# Minibinder design against a bacterial nucleotidyl transferase domain

The target is a bacterial polymerase nucleotidyl transferase domain-containing protein, possibly just one domain of it. The site is mostly helical, with neighbouring strands and loops.

Target sequence: MKPSEALIANRVAIRRIVELHRAGNARIFGSVLRGEDTDASDLDILVDPTPQTTLFDIGAIRHELSKLLGVPVDVLTPNALPDTFRAAILDQAQAI

Starting binder, 88 residues: MEEKRRLVREFRELVEEFRSLPPEERLKVVRLMMGPRASEREVEAALEGDGEFYDEAMEFLESVEEEGLPEEMVRRKRDFLRELLREL

Computed backbone of the complex, before any changes:
Amino acid sequence: MKPSEALIANRVAIRRIVELHRAGNARIFGSVLRGEDTDASDLDILVDPTPQTTLFDIGAIRHELSKLLGVPVDVLTPNALPDTFRAAILDQAQAI
Amino acid sequence: MEEKRRLVREFRELVEEFRSLPPEERLKVVRLMMGPRASEREVEAALEGDGEFYDEAMEFLESVEEEGLPEEMVRRKRDFLRELLREL
């Protein structure tokens, strides 16, 4: 199954899981955003943390979404994005 | 309240199980938590100094009492840590 198909089927559940782990504003970027994903692609998700959000929260989101969707999921915060690409990714990312 | 306290106790027990693991297994747990894009250096740093997995887990437990975090959040964190440890 492609990540884009898994995303479309599960938008509400994805947002809920993000919110249950102290994060918000879930967005996609990468190959799924560009319509270029394959069965081998990861689903790349960007979330906004709060001041209290920890790596444990981000890890839990990544784990739960991977299980829910049955595809590899990467979950990043803006500060975790490579400096070179951060502004472009933030400008282009689209809400889930 | 009794369910939340049970979940906190179970989470704390799982944190202690993590701390009792050999160093190689502790790294494996942190690597699973941080995901496939984390470098080896980032994983090692998360076990040292700021950002250590143990310190962040204990900070979460402190927040449960101080901020009144919801029971559902505590349950999901307990489940997450339990599943990480079972992947060993």

One target helix presents Leu55, Phe56, Asp57, Gly59, Ala60, Arg62, His63, Glu64 and Lys67. Leu20, His21 and Arg22 lie to one side, and the strand residues Asp44, Asp74 and Leu76 to the other.

Every structure and outcome here is computed, and none has been confirmed by experiment. Each mutant is made from the best design so far, called the working design, and compared with it. Swaps always refer to binder positions.

## Binder helices 2 and 5 along the central target helix

P23R + M33V + E83D: a better binder, by prediction. The binder's shorter Asp83 still rests against target His63, but now hydrogen-bonds to it and forms a salt bridge with Lys67. Val33 keeps methionine's contact with target Leu55 and backbone bond to Arg62 while leaving Phe56, and Arg23 makes no lasting contact. The new polar pairing is a plausible source of the gain, though no swap is tested alone. This mutant becomes the working design.

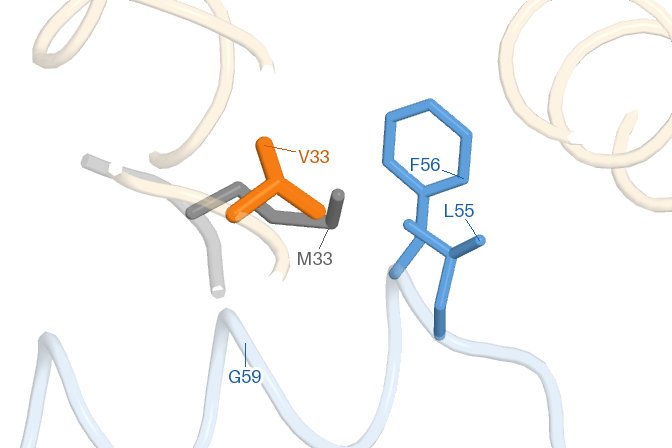
M33V beside target Leu55, Phe56 and Gly59, with the old side chain gray, the new one orange and target residues blue. These views use one predicted model apiece and draw its polar contacts as dashes; some don't hold up in repeat predictions, and the text doesn't count them.

Here G35W + R76L + K77Q lowers predicted binding sharply. Binder Arg76 and Lys77 form salt bridges with target Glu64 and Asp57, and their neutral replacements lose both, although Gln77 still hydrogen-bonds to His21 and Asp57. Trp35 gains contact with target Arg62, apparently too little to compensate.

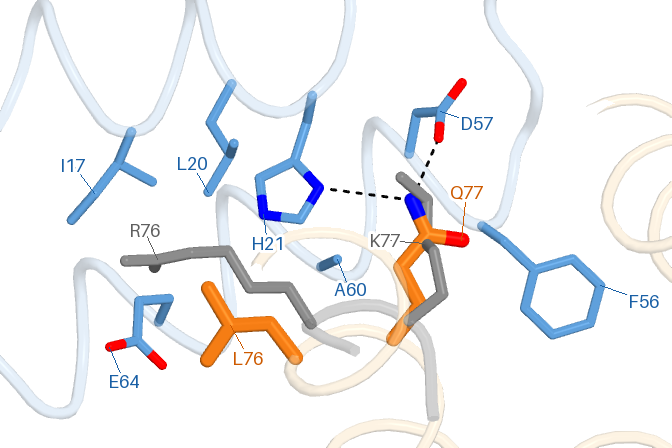
K77Q and R76L near target Leu20, His21, Asp57 and Glu64.

If R76H is introduced, the predicted verdict is little change. Histidine still lies against target Leu20 and replaces the Glu64 salt bridge with a hydrogen bond, suggesting that a full charge is dispensable here. The working design keeps Arg76.

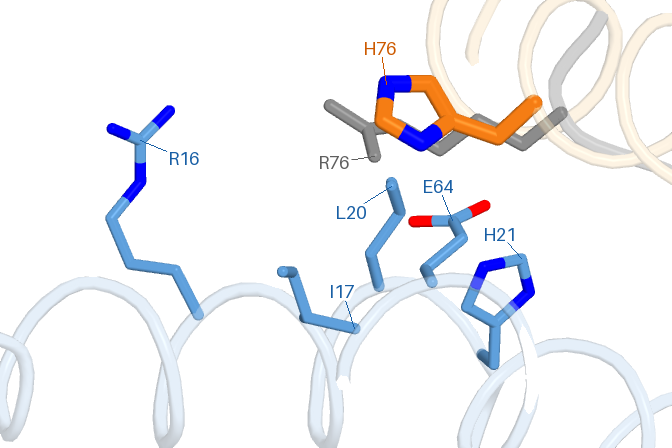
R76H with target Leu20, His21 and Glu64.

## The strand edge and the Leu20–Glu64 patch

Against the working design, R37L + E56Q + R76K loses on predicted affinity. Binder Leu37 touches target Leu76 but cannot pair with Asp44 and Asp74 as arginine does. Lys76 loses the Glu64 salt bridge and the Leu20 contact, while Gln56 keeps its bond to the target's Leu55 backbone. Either lost charge pairing could be responsible.

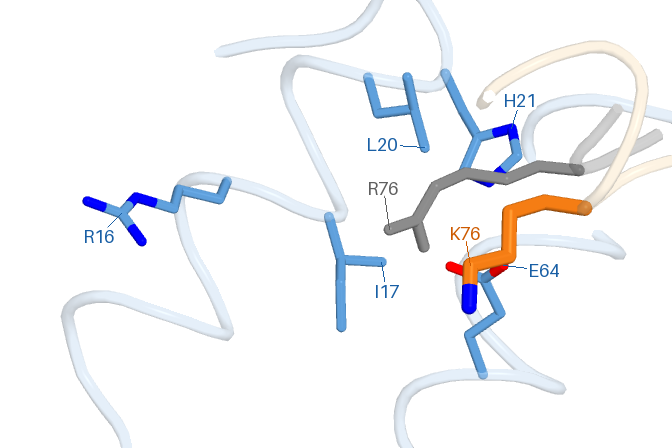
R76K near target Leu20, His21 and Glu64.

The L32M + R76N + F80Y change seems to hurt badly in the prediction. Binder Asn76 touches target Leu20 and Glu64 but bonds with neither, perhaps for lack of reach. Tyr80 keeps phenylalanine's contacts and adds a hydrogen bond to the target's Gly59 backbone, and Met32, like leucine, only grazes Arg62. Position 76 is the likeliest cause.

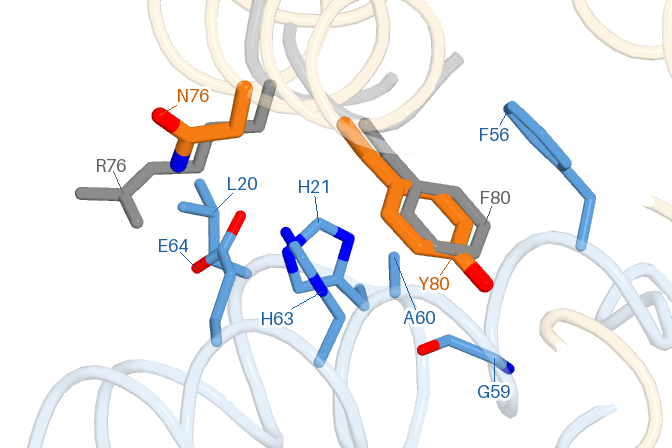
F80Y and R76N along target Phe56, Gly59, His63 and Glu64.

E67M + L69V + R76Q: a much worse binder, as modelled. Binder positions 67 and 69 lose only faint contacts around target Arg22. Gln76, though longer than asparagine, also fails to bond with Glu64, so polarity alone seems insufficient.

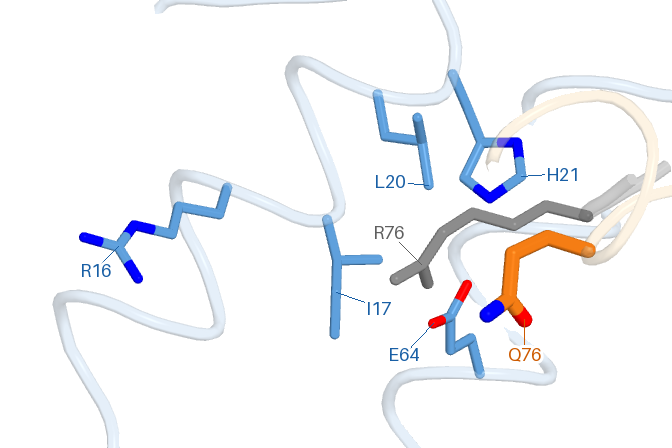
R76Q beside target Leu20, His21 and Glu64.

## Around target His21, Phe56 and Asp57

Here F60W + M73D + R76E greatly lowers predicted binding, and the binder shifts on the target. Its Glu76 faces target Glu64, and Asp73, despite a hydrogen bond to His21, sits near Asp57. Repulsion between these acids probably contributes, while Trp60 only brushes the surface.

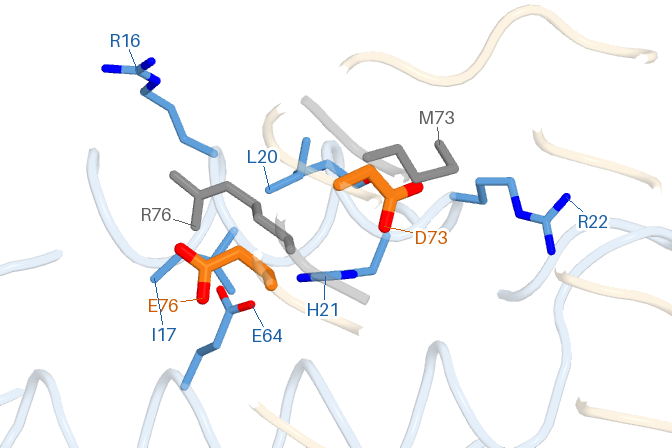
R76E and M73D near target Leu20, His21, Arg22 and Glu64.

If M34D + G35W + K77R is introduced, the predicted verdict is severe impairment. Binder Arg77 keeps the salt bridge to target Asp57 but loses lysine's hydrogen bond to His21 and lies near the like-charged Arg22. Asp34 brings a charge against the hydrophobic target Leu55, which binder Glu56 releases, and Trp35 finds no stable partner. The damage may have several sources.

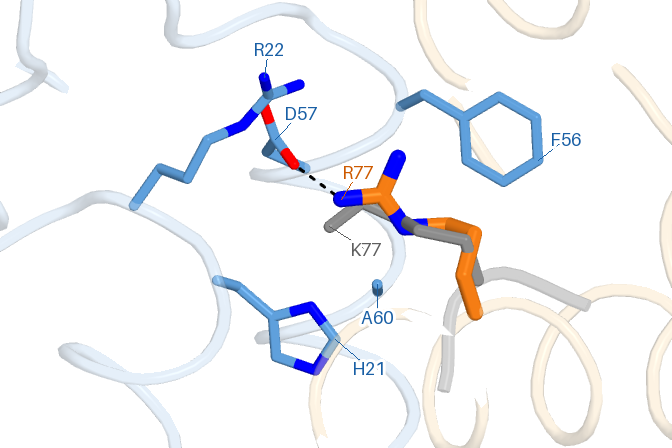
K77R among target His21, Arg22, Phe56 and Asp57.

Against the working design, F53L wins on predicted affinity. Both side chains sit against target Phe56, but with leucine, binder Glu56 gains a hydrogen bond to that residue's backbone and Met73 reaches target Leu20. The smaller side chain may let the helices settle more closely. The swap is carried forward.

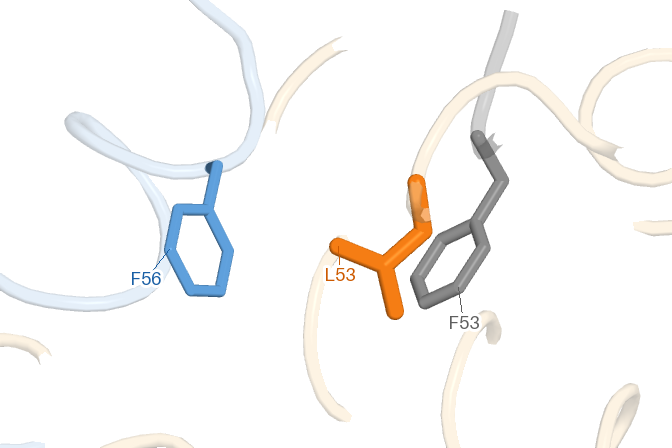
F53L against target Phe56.

## Binder helix 5 over target Leu20 and His21

The F11I + E72Q + R76M change seems to hurt predicted binding. Binder Ile11 no longer reaches target Phe56, while Gln72 keeps its contact with Leu20. Met76 covers target Leu20, His21 and Glu64 but offers the acid no salt bridge. Both the lost aromatic contact and the lost charge may matter.

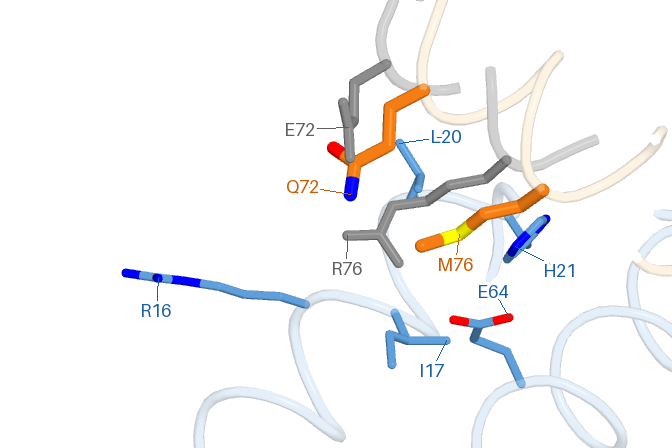
R76M and E72Q around target Leu20, His21 and Glu64.

R76K: a worse binder, by prediction. This time lysine keeps both the salt bridge to target Glu64 and the Leu20 contact, so the contacts do not explain the drop. One possibility is that the patch prefers the flat, nitrogen-bearing groups of arginine and histidine.

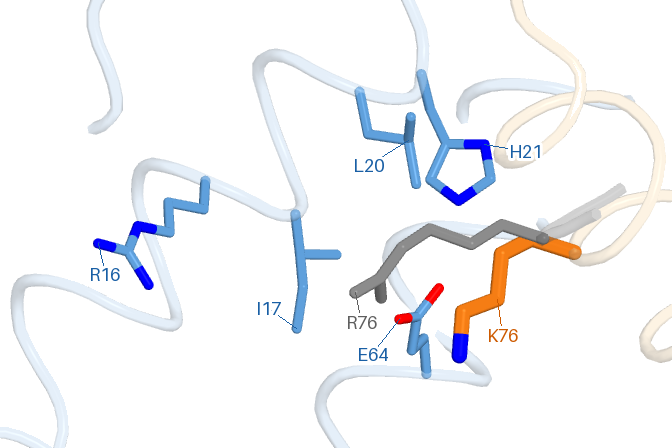
R76K with target Arg16, Leu20 and Glu64.

Here K77Y lowers computed binding steeply. Tyrosine still touches target His21, Phe56 and Asp57, but trades the Asp57 salt bridge for a hydrogen bond and loses the bond to His21. Binder Glu72 and Met73 also leave target Leu20, suggesting that the ring fits poorly where a slim, charged chain sat.

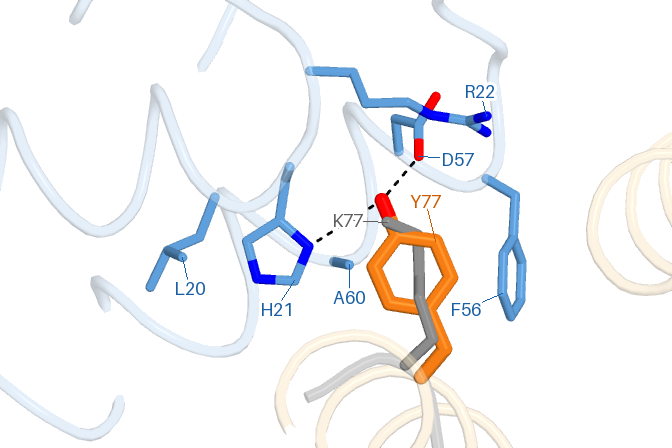
K77Y among target His21, Phe56 and Asp57.

If M73L is introduced, the predicted verdict is impairment. Binder Met73 spans target Leu20 and Arg22, whereas leucine touches only Arg22, and neighbouring Lys77 loses packing against target His21. Methionine's longer, unbranched chain probably suits this gap better.

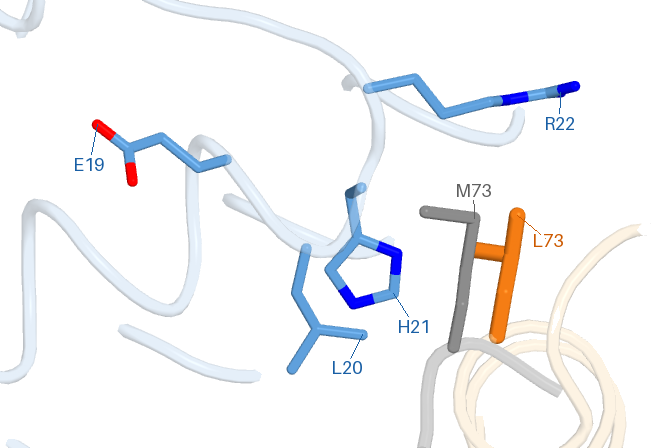
M73L beside target Leu20, His21 and Arg22.

## The Phe56–His63 face and its flanks

Against the working design, L53F + E59T + F80M loses on predicted affinity. Restoring binder Phe53 undoes an earlier gain, and the bond from binder Glu56 to the target's Phe56 backbone disappears again. Met80 touches the same target residues as phenylalanine, and Thr59 gives up only a faint contact with Thr54. The reversal could explain the loss, leaving methionine's own effect uncertain.

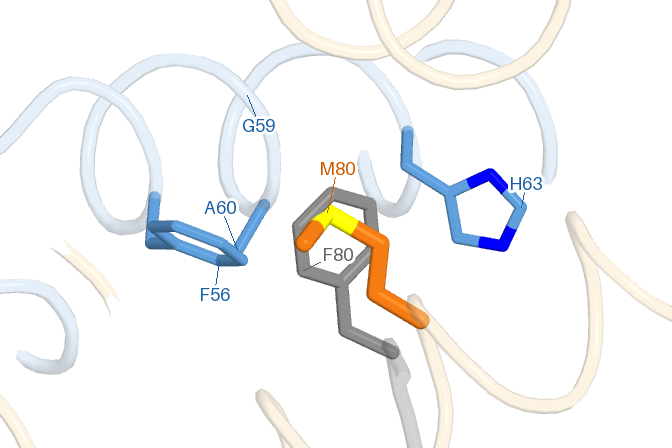
F80M over target Phe56, Gly59, Ala60 and His63.

The R76Y change seems to hurt predicted binding severely. Tyrosine lies against target Leu20, His21 and Glu64 without bonding to the acid, and binder Lys77 loses packing on His21. A flat ring alone appears inadequate, and this one may be too large.

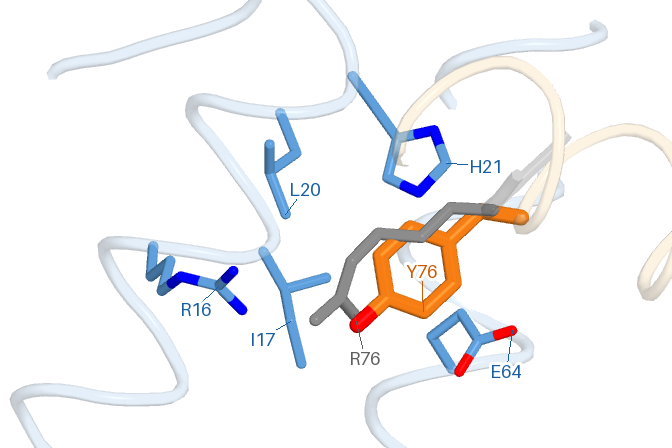
R76Y against target Leu20, His21 and Glu64.

A57L + R76H + F80Y: a better binder, as modelled. Binder Leu57 reaches target Phe56, which alanine does not. His76 hydrogen-bonds to target Glu64, and Tyr80 lies over the small Gly59 and Ala60, its hydroxyl able to bond to the Gly59 backbone. R76H alone was about neutral earlier, which points to the other swaps without separating them. This mutant becomes the working design.

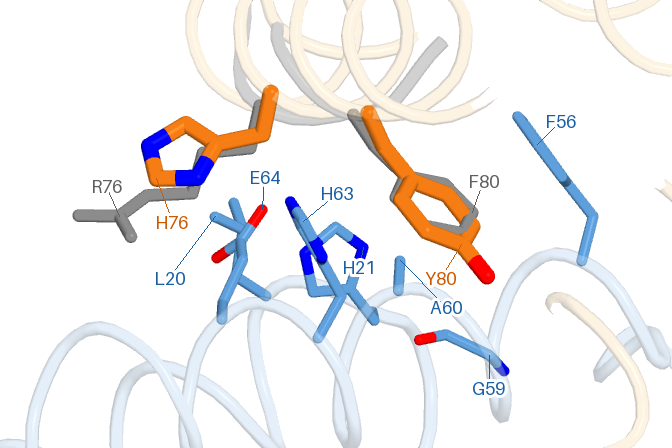
F80Y and R76H along target Leu20, Phe56, Gly59, His63 and Glu64.

Here G35Q + R37H + E52I keeps predicted binding about steady. Binder His37 replaces the salt bridges to target Asp44 and Asp74 with a hydrogen bond to Asp74, and Ile52 largely loses glutamate's contact with Leu55. Gln35 adds a backbone hydrogen bond with target Arg62, which may offset these losses. The swaps are not kept.

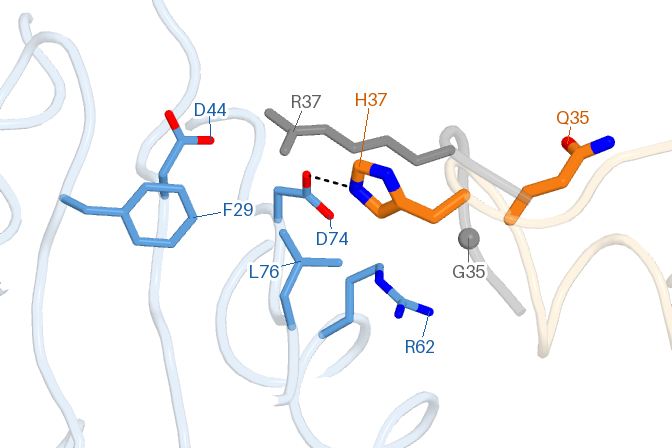
R37H and G35Q near target Asp44, Arg62, Asp74 and Leu76.

## The final design

The best design carries P23R + M33V + F53L + A57L + R76H + F80Y + E83D. It is predicted to bind far better than the start, with a confidently modelled interface.

Final sequence: MEEKRRLVREFRELVEEFRSLPREERLKVVRLVMGPRASEREVEAALEGDGELYDELMEFLESVEEEGLPEEMVRHKRDYLRDLLREL

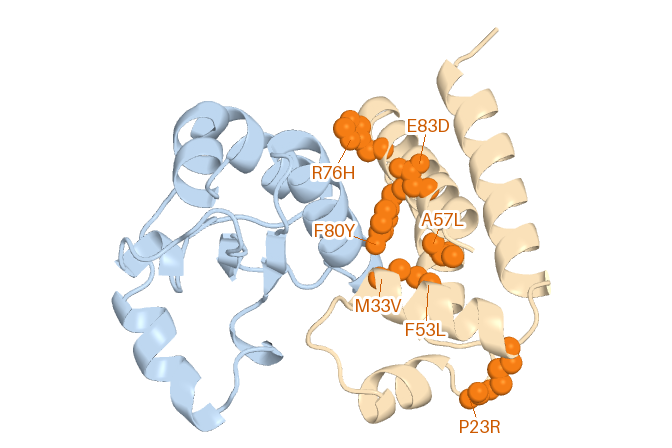
The final complex, with the target pale blue, the binder pale orange and side chains that differ from the start as orange spheres.

## What the target wants

The predictions favor a hydrophobic collar around target Leu55 and Phe56, supplied by binder Phe11, Val33, Leu53 and Leu57, with Glu56 bonding to the target backbone. Leucine does better than phenylalanine at 53.

Along binder helix 5, they favor methionine at 73 to span target Leu20 and Arg22, arginine or histidine at 76 for Glu64, and lysine at 77 for His21 and Asp57. Tyr80 over target Gly59 and Asp83 beside His63 and Lys67 also feature, though each arrives with other swaps. Binder Arg37 complements the acidic strand edge, where histidine is tolerated in combination.

The predictions argue against lysine or tyrosine at 76, tyrosine at 77 and leucine at 73, each unfavorable alone. With less certainty, they also disfavor aliphatic or amide side chains at 76, and acids facing target Asp57 or Glu64.